# Designing a nanobody against prophage PssSM-03

The target is a protein of the Pseudomonas prophage PssSM-03, or possibly one domain of it.

Target sequence: MSKQFDMELFLAGVLTGSHATRRRHVRQAKIIQAEIAEHWQRKTPWAWQRKHVAWFLDHRLAERSQATRYYYLLTVQLLARRLETSWVFHR

Starting nanobody, numbered sequentially like the target: EVQLVESGGGLVQPGRSLTLSCAASGFTKFILTQGWYRQAPGKQRELVAAILQGGTTLADSVKGRFTISRDNAKNSIYLQMNSLRPEDTALYYCAAQLEGEEDTYWGQGTQVTVSS

Nothing here is measured in a laboratory: all structures and outcomes are computational predictions.

## CDR1, CDR2 and their neighbours

The first variant has valine in place of Ala50 and serine in place of Tyr105. Set against the starting nanobody, its predicted binding is indistinguishable. In CDR2, Val50 rests against the target's Leu9 and Ala12, which alanine only grazes, while in CDR3, Ser105 gives up the tyrosine's contact with target Lys3. A gain and a loss may be cancelling. The starting sequence remains the working design.

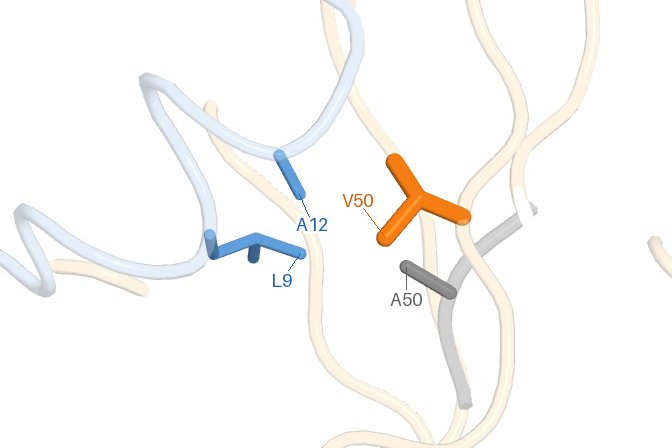
Valine (orange, the new side chain) in place of Ala50 (gray, the old), with target Leu9 and Ala12 in blue. Dashes in these pictures mark polar contacts in a single prediction; the description keeps to bonds found in a majority of the models.

Next come glutamine in place of Leu32 and valine in place of Ala96. The predicted advantage lies with the working design. There, Leu32 of CDR1 lies against the target's Trp46 and Arg82, and Ala96 of CDR3 brushes target Leu9. The variant cannot be placed reliably, so contacts cannot tell us which substitution is responsible.

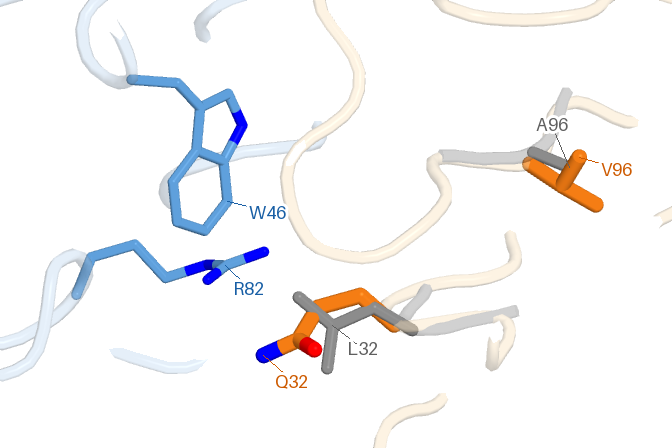
Glutamine in place of Leu32 and valine in place of Ala96, with target Trp46 and Arg82.

With phenylalanine in place of Leu52, the nanobody is predicted to engage the target better. The leucine, in CDR2, meets target Gly13, whereas the ring also reaches Ala12, although binder Leu32 loses contact with target Trp46. Small residues leave backbone exposed, and a flat aromatic ring plausibly covers such a surface well. Phe52 joins the working design.

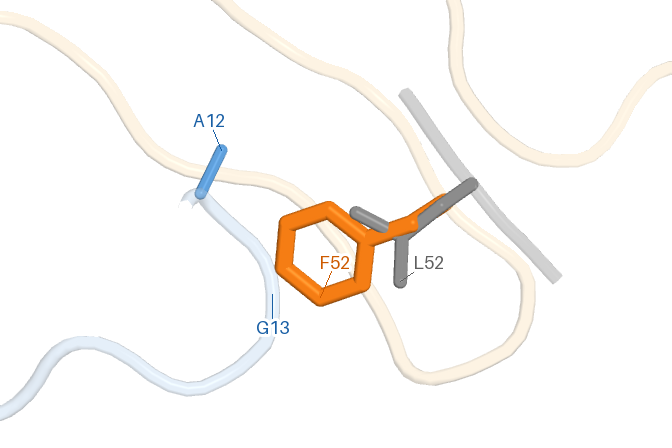
Phenylalanine in place of Leu52, with target Ala12 and Gly13.

The next substitution is asparagine in place of Thr57, and the modelled effect is a looser hold. Both CDR2 side chains only skim target Ala12, with asparagine also approaching Arg22. These marginal contacts do not explain the loss. Thr57 stays.

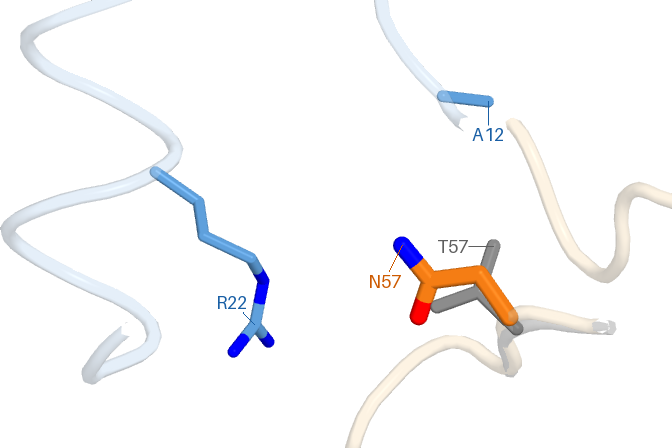
Asparagine in place of Thr57, with target Ala12 and Arg22.

A variant with tyrosine in place of Ala95 is set against the working design, and its computed binding is far inferior. Ala95, at the base of CDR3, lightly touches target Leu9, and the variant has no dependable bound arrangement. A likely reading is that the ring has too little room here.

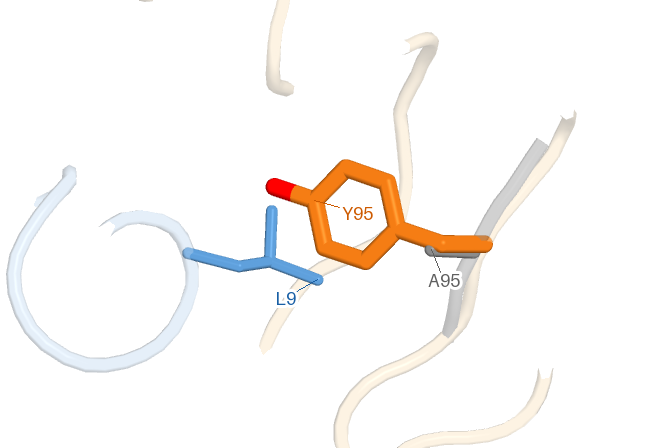
Tyrosine in place of Ala95, laid onto the earlier design's pose, with target Leu9.

When alanine in place of Leu32 is compared with the working design, the predicted advantage goes to the variant. Leu32 by now only grazes target Arg82, whereas Ala32 settles against target Trp46, as does the binder's Glu99. Some packing is lost elsewhere, including that of Phe52 with target Ala12. Trimming CDR1 may let the loops fit more closely around the target's tryptophan. Ala32 is carried forward.

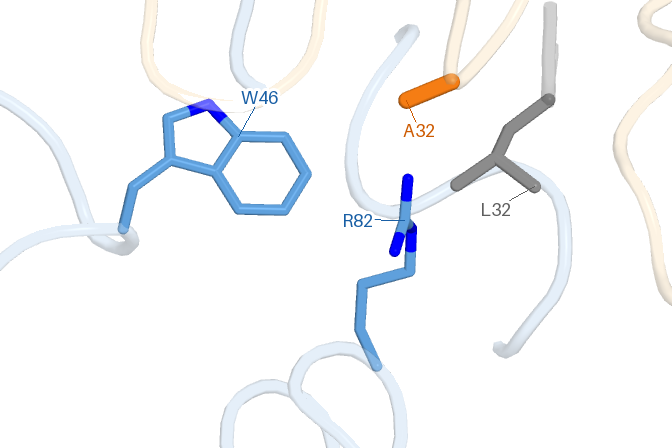
Alanine in place of Leu32, with target Trp46 and Arg82.

## CDR3 and the surface around target Leu9

With tryptophan in place of Glu102 and glutamine in place of Thr104, the target is expected to be engaged less well. Trp102 lies against target Lys43 and Thr44 as glutamate does, but lacks a negative charge to complement the lysine. Gln104 keeps the hydrogen bonds to the backbone of target Lys3 and Asp6, yet loses the bond to Gln4 and the packing against Asp6. Either substitution could be costly, and neither is kept.

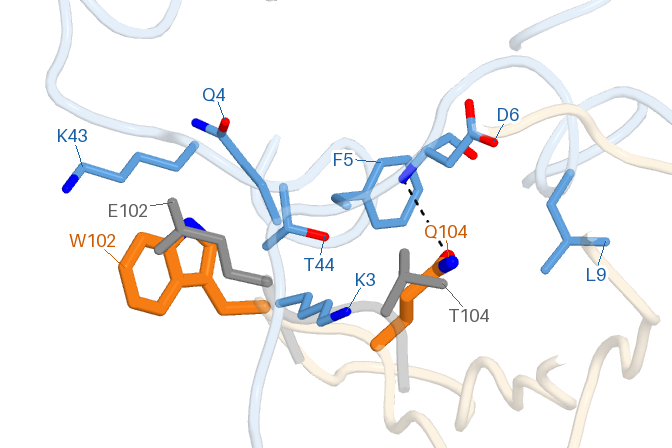
Tryptophan in place of Glu102 and glutamine in place of Thr104, with target residues including Lys3, Asp6, Lys43 and Thr44.

Now take leucine in place of Thr33 and serine in place of Glu101. The predicted hold is looser. Leu33 still meets target Leu9 but cannot make threonine's hydrogen bond to target Arg82. Ser101 gains a backbone hydrogen bond to target Trp46, and framework Arg45 forms a salt bridge with target Asp6. New contacts thus need not mean a better design, and the pair is dropped with its effects unseparated.

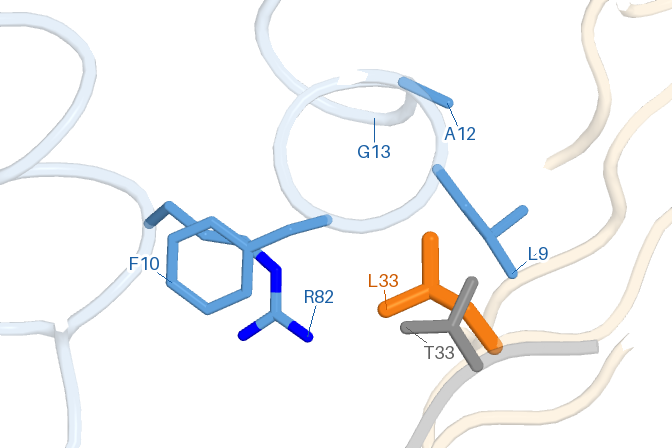
Leucine in place of Thr33, with target Leu9, Phe10, Ala12, Gly13 and Arg82.

Another variant carries tyrosine in place of Gln97 and leucine in place of Tyr105, and its modelled binding proves far inferior. In the working design, Gln97 hydrogen-bonds to the backbone of target Asp6 and Phe10 and lies against Leu9 and Phe10, while Tyr105 only brushes target Lys3. No convincing complex emerges for the variant. Losing the well-connected glutamine is the likelier cause, though it is not tested alone.

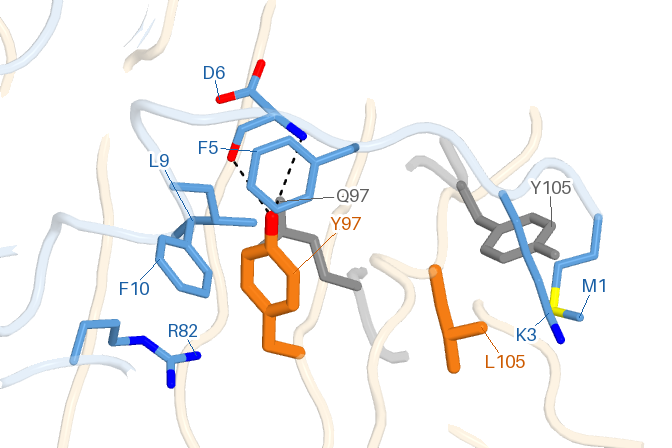
Tyrosine in place of Gln97 and leucine in place of Tyr105, with target residues including Lys3, Asp6, Leu9 and Phe10.

Valine in place of Thr33 and arginine in place of Gly55 are weighed together against the working design, and the computed advantage falls to the variant. Val33, similar in shape to threonine, keeps the contact with target Leu9 without the hydrogen bond to Arg82, which binder Phe52 now leans on. In CDR2, where glycine makes no lasting contact, Arg55 hydrogen-bonds to the backbone of target Gly13, despite the nearby positive charge of target Arg81. The credit cannot be divided, and both substitutions enter the working design.

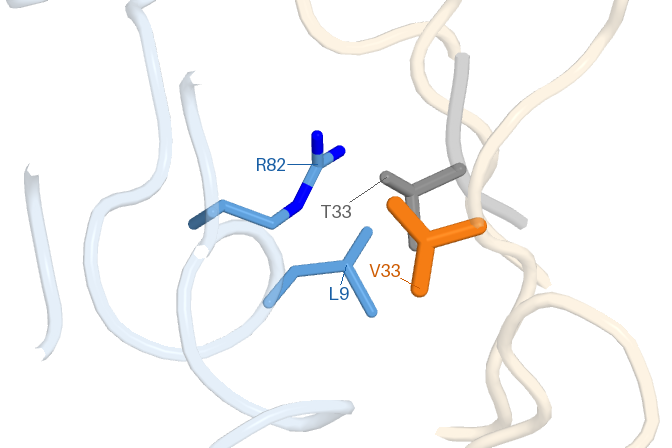
Valine in place of Thr33, with target Leu9 and Arg82.

## The acidic tip of CDR3 and the edge of CDR2

With arginine in place of Glu99, the nanobody is predicted to engage the target less well. Glu99 rests on target Trp46 and forms a salt bridge with Arg82. Arginine abandons both and pairs with target Glu84 instead. The new bridge apparently does not repay the loss, and Glu99 stays.

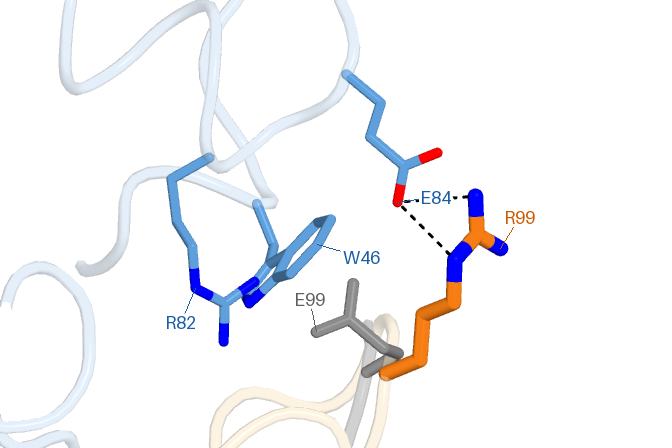
Arginine in place of Glu99, with target Trp46, Arg82 and Glu84.

The substitution is now methionine in place of Glu102, and the expected hold is much looser. Either side chain touches target Thr44, while binder Tyr105 loses its packing with target Lys3. The contacts hardly account for so large a drop. Since the Trp102 variant also fares worse, charge or polarity may matter here.

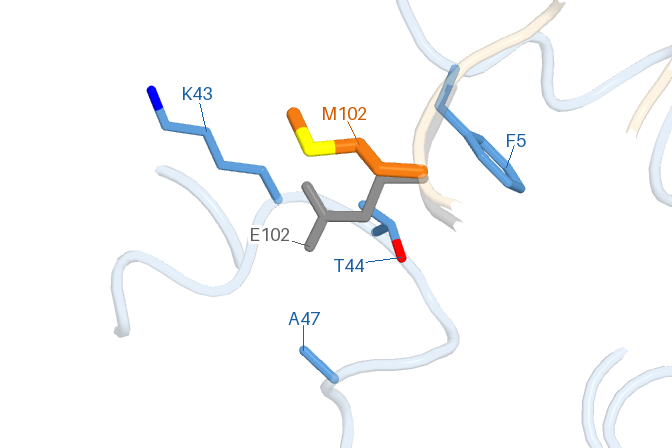
Methionine in place of Glu102, with target Phe5, Lys43, Thr44 and Ala47.

A variant combining asparagine in place of Thr57 with arginine in place of Glu99 is set against the working design, and its predicted binding is inferior. Asn57 now hydrogen-bonds to the backbone of target Ala12 and Leu15. However, Arg99 again trades target Trp46 and Arg82 for Glu84, and binder Gln97 loses its bond to target Phe10. Each substitution is unfavorable alone, and pairing them brings no rescue.

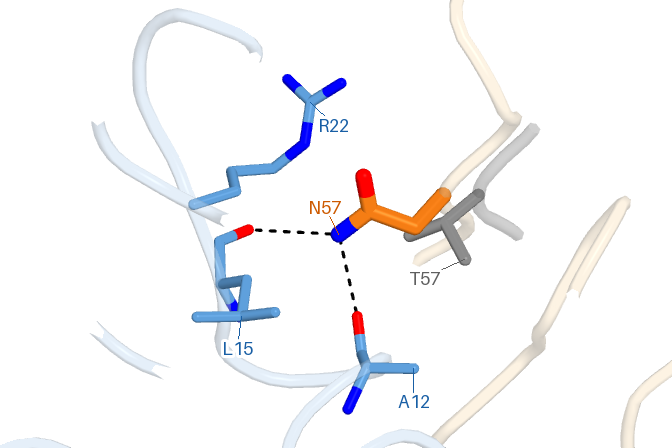
Asparagine in place of Thr57, with target Ala12, Leu15 and Arg22.

Lysine in place of Arg55, compared with the working design, gives a predicted tie. Lysine keeps the positive charge but only grazes target Gly13, losing the backbone hydrogen bond along with the close approach to target Arg81. Perhaps these changes offset each other, or the bond contributes little. Arg55 is retained.

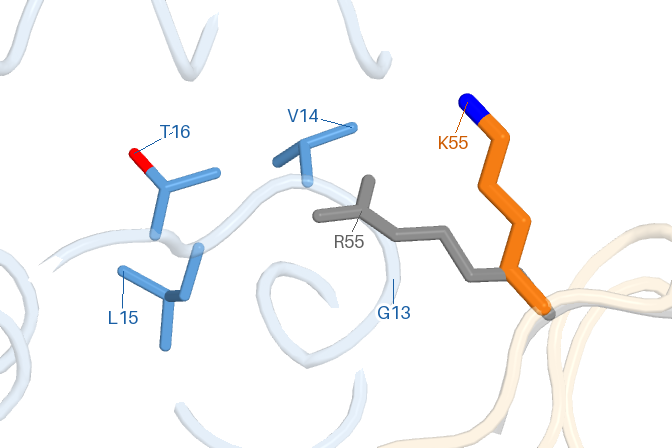
Lysine in place of Arg55, with target Gly13, Val14, Leu15 and Thr16.

## Facing target Leu9 and Arg82

With tyrosine in place of Gly35, modelled engagement of the target is far worse. Gly35, at the end of CDR1, sits just within reach of target Leu9, and the variant finds no well-defined position on the target. As at binder position 95, a bulky ring probably fills space that the target's leucine needs.

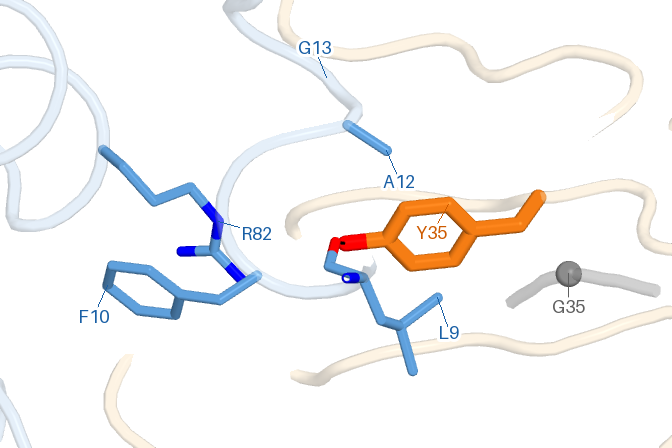
Tyrosine in place of Gly35, with target Leu9, Phe10, Ala12, Gly13 and Arg82.

Next is proline in place of Glu99, and the computed hold is much looser. The packing with target Trp46 and the salt bridge to Arg82 disappear with nothing to replace them, and binder Thr104 loses its bond to the backbone of target Gln4. Proline also restricts the backbone and may distort CDR3, which could help explain why it costs more than arginine.

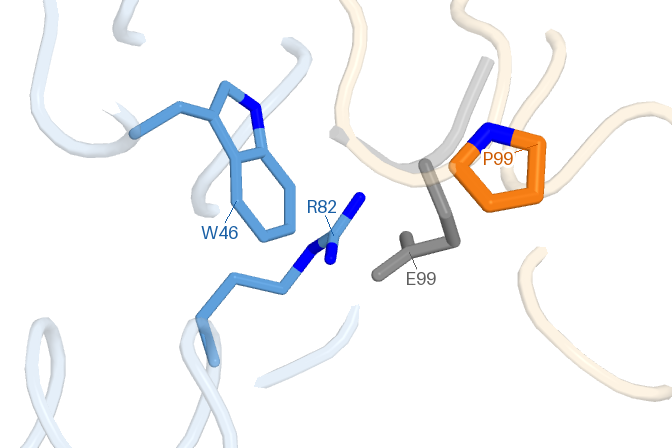
Proline in place of Glu99, with target Trp46 and Arg82.

A variant with methionine in place of Gln34 and arginine in place of Glu99 shows far inferior predicted binding. Position 34 only skims target Leu9 with either side chain, and Arg99 again turns to target Glu84. Framework Tyr93 and Trp106 both lose contact with target Met1. Because Arg99 alone costs less, Met34 seems to add harm in this combination, perhaps by shifting how the nanobody sits.

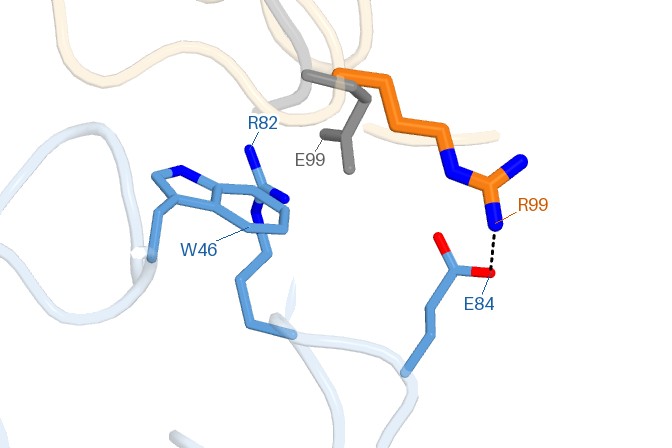
Arginine in place of Glu99, shown with the target's Trp46, Arg82 and Glu84.

When tryptophan in place of Val33 and tyrosine in place of Phe52 are compared with the working design, the predicted advantage lies heavily with the working design. There, Val33 meets target Leu9 and Phe52 covers target Gly13 and Arg82, while the variant yields no trustworthy complex. Crowding at position 33 would fit the Leu33 variant too, but the tyrosine's hydroxyl cannot be ruled out.

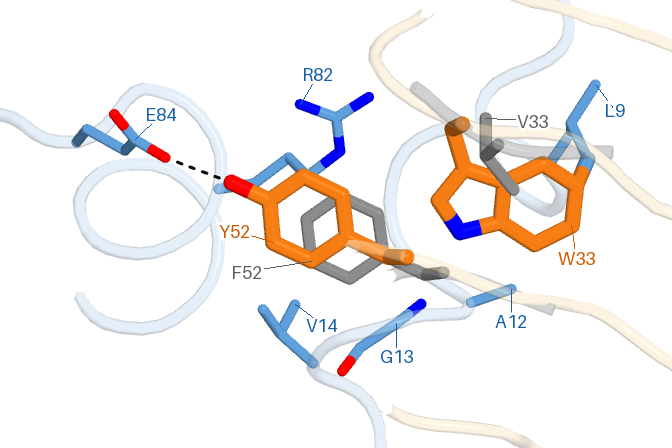
Tryptophan in place of Val33 and tyrosine in place of Phe52, with target residues including Leu9, Gly13 and Arg82.

## The interface as a whole

The best design carries Ala32, Val33, Phe52 and Arg55. It is predicted to bind far better than the starting nanobody, through an interface modelled with moderate confidence.

Final sequence: EVQLVESGGGLVQPGRSLTLSCAASGFTKFIAVQGWYRQAPGKQRELVAAIFQGRTTLADSVKGRFTISRDNAKNSIYLQMNSLRPEDTALYYCAAQLEGEEDTYWGQGTQVTVSS

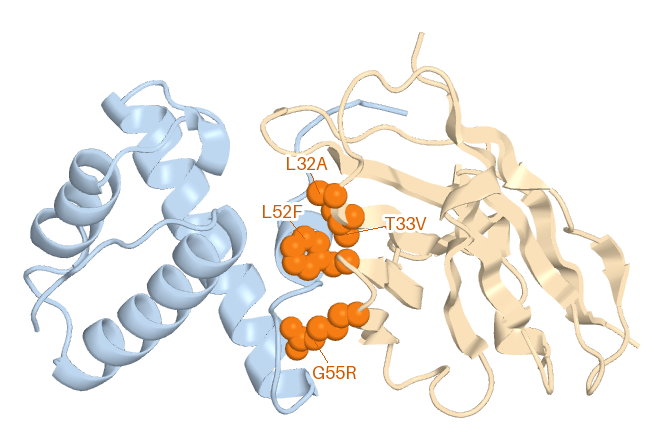
The final complex, with the target pale blue, the binder pale orange and the side chains that differ from the start as orange spheres.

The predictions favor a CDR3 that follows the target's N-terminal stretch, with Gln97 and Thr104 bonding to its backbone. They also favor glutamate at binder position 99, facing target Trp46 and Arg82, and at 102, beside target Thr44. Framework Tyr37, Asp60 and Trp106 contact target Asp6, Arg22 and Met1 respectively, though no variant tests them.

In CDR1 and CDR2, the preference is for a small side chain at 32 and phenylalanine at 52, over target Gly13. Compact valine at 33 is favored together with arginine at 55, where lysine serves about equally. The predictions argue against removing either favored glutamate, and against bulky side chains around target Leu9: clearly at binder positions 35 and 95, and probably at 33 and 97 as well.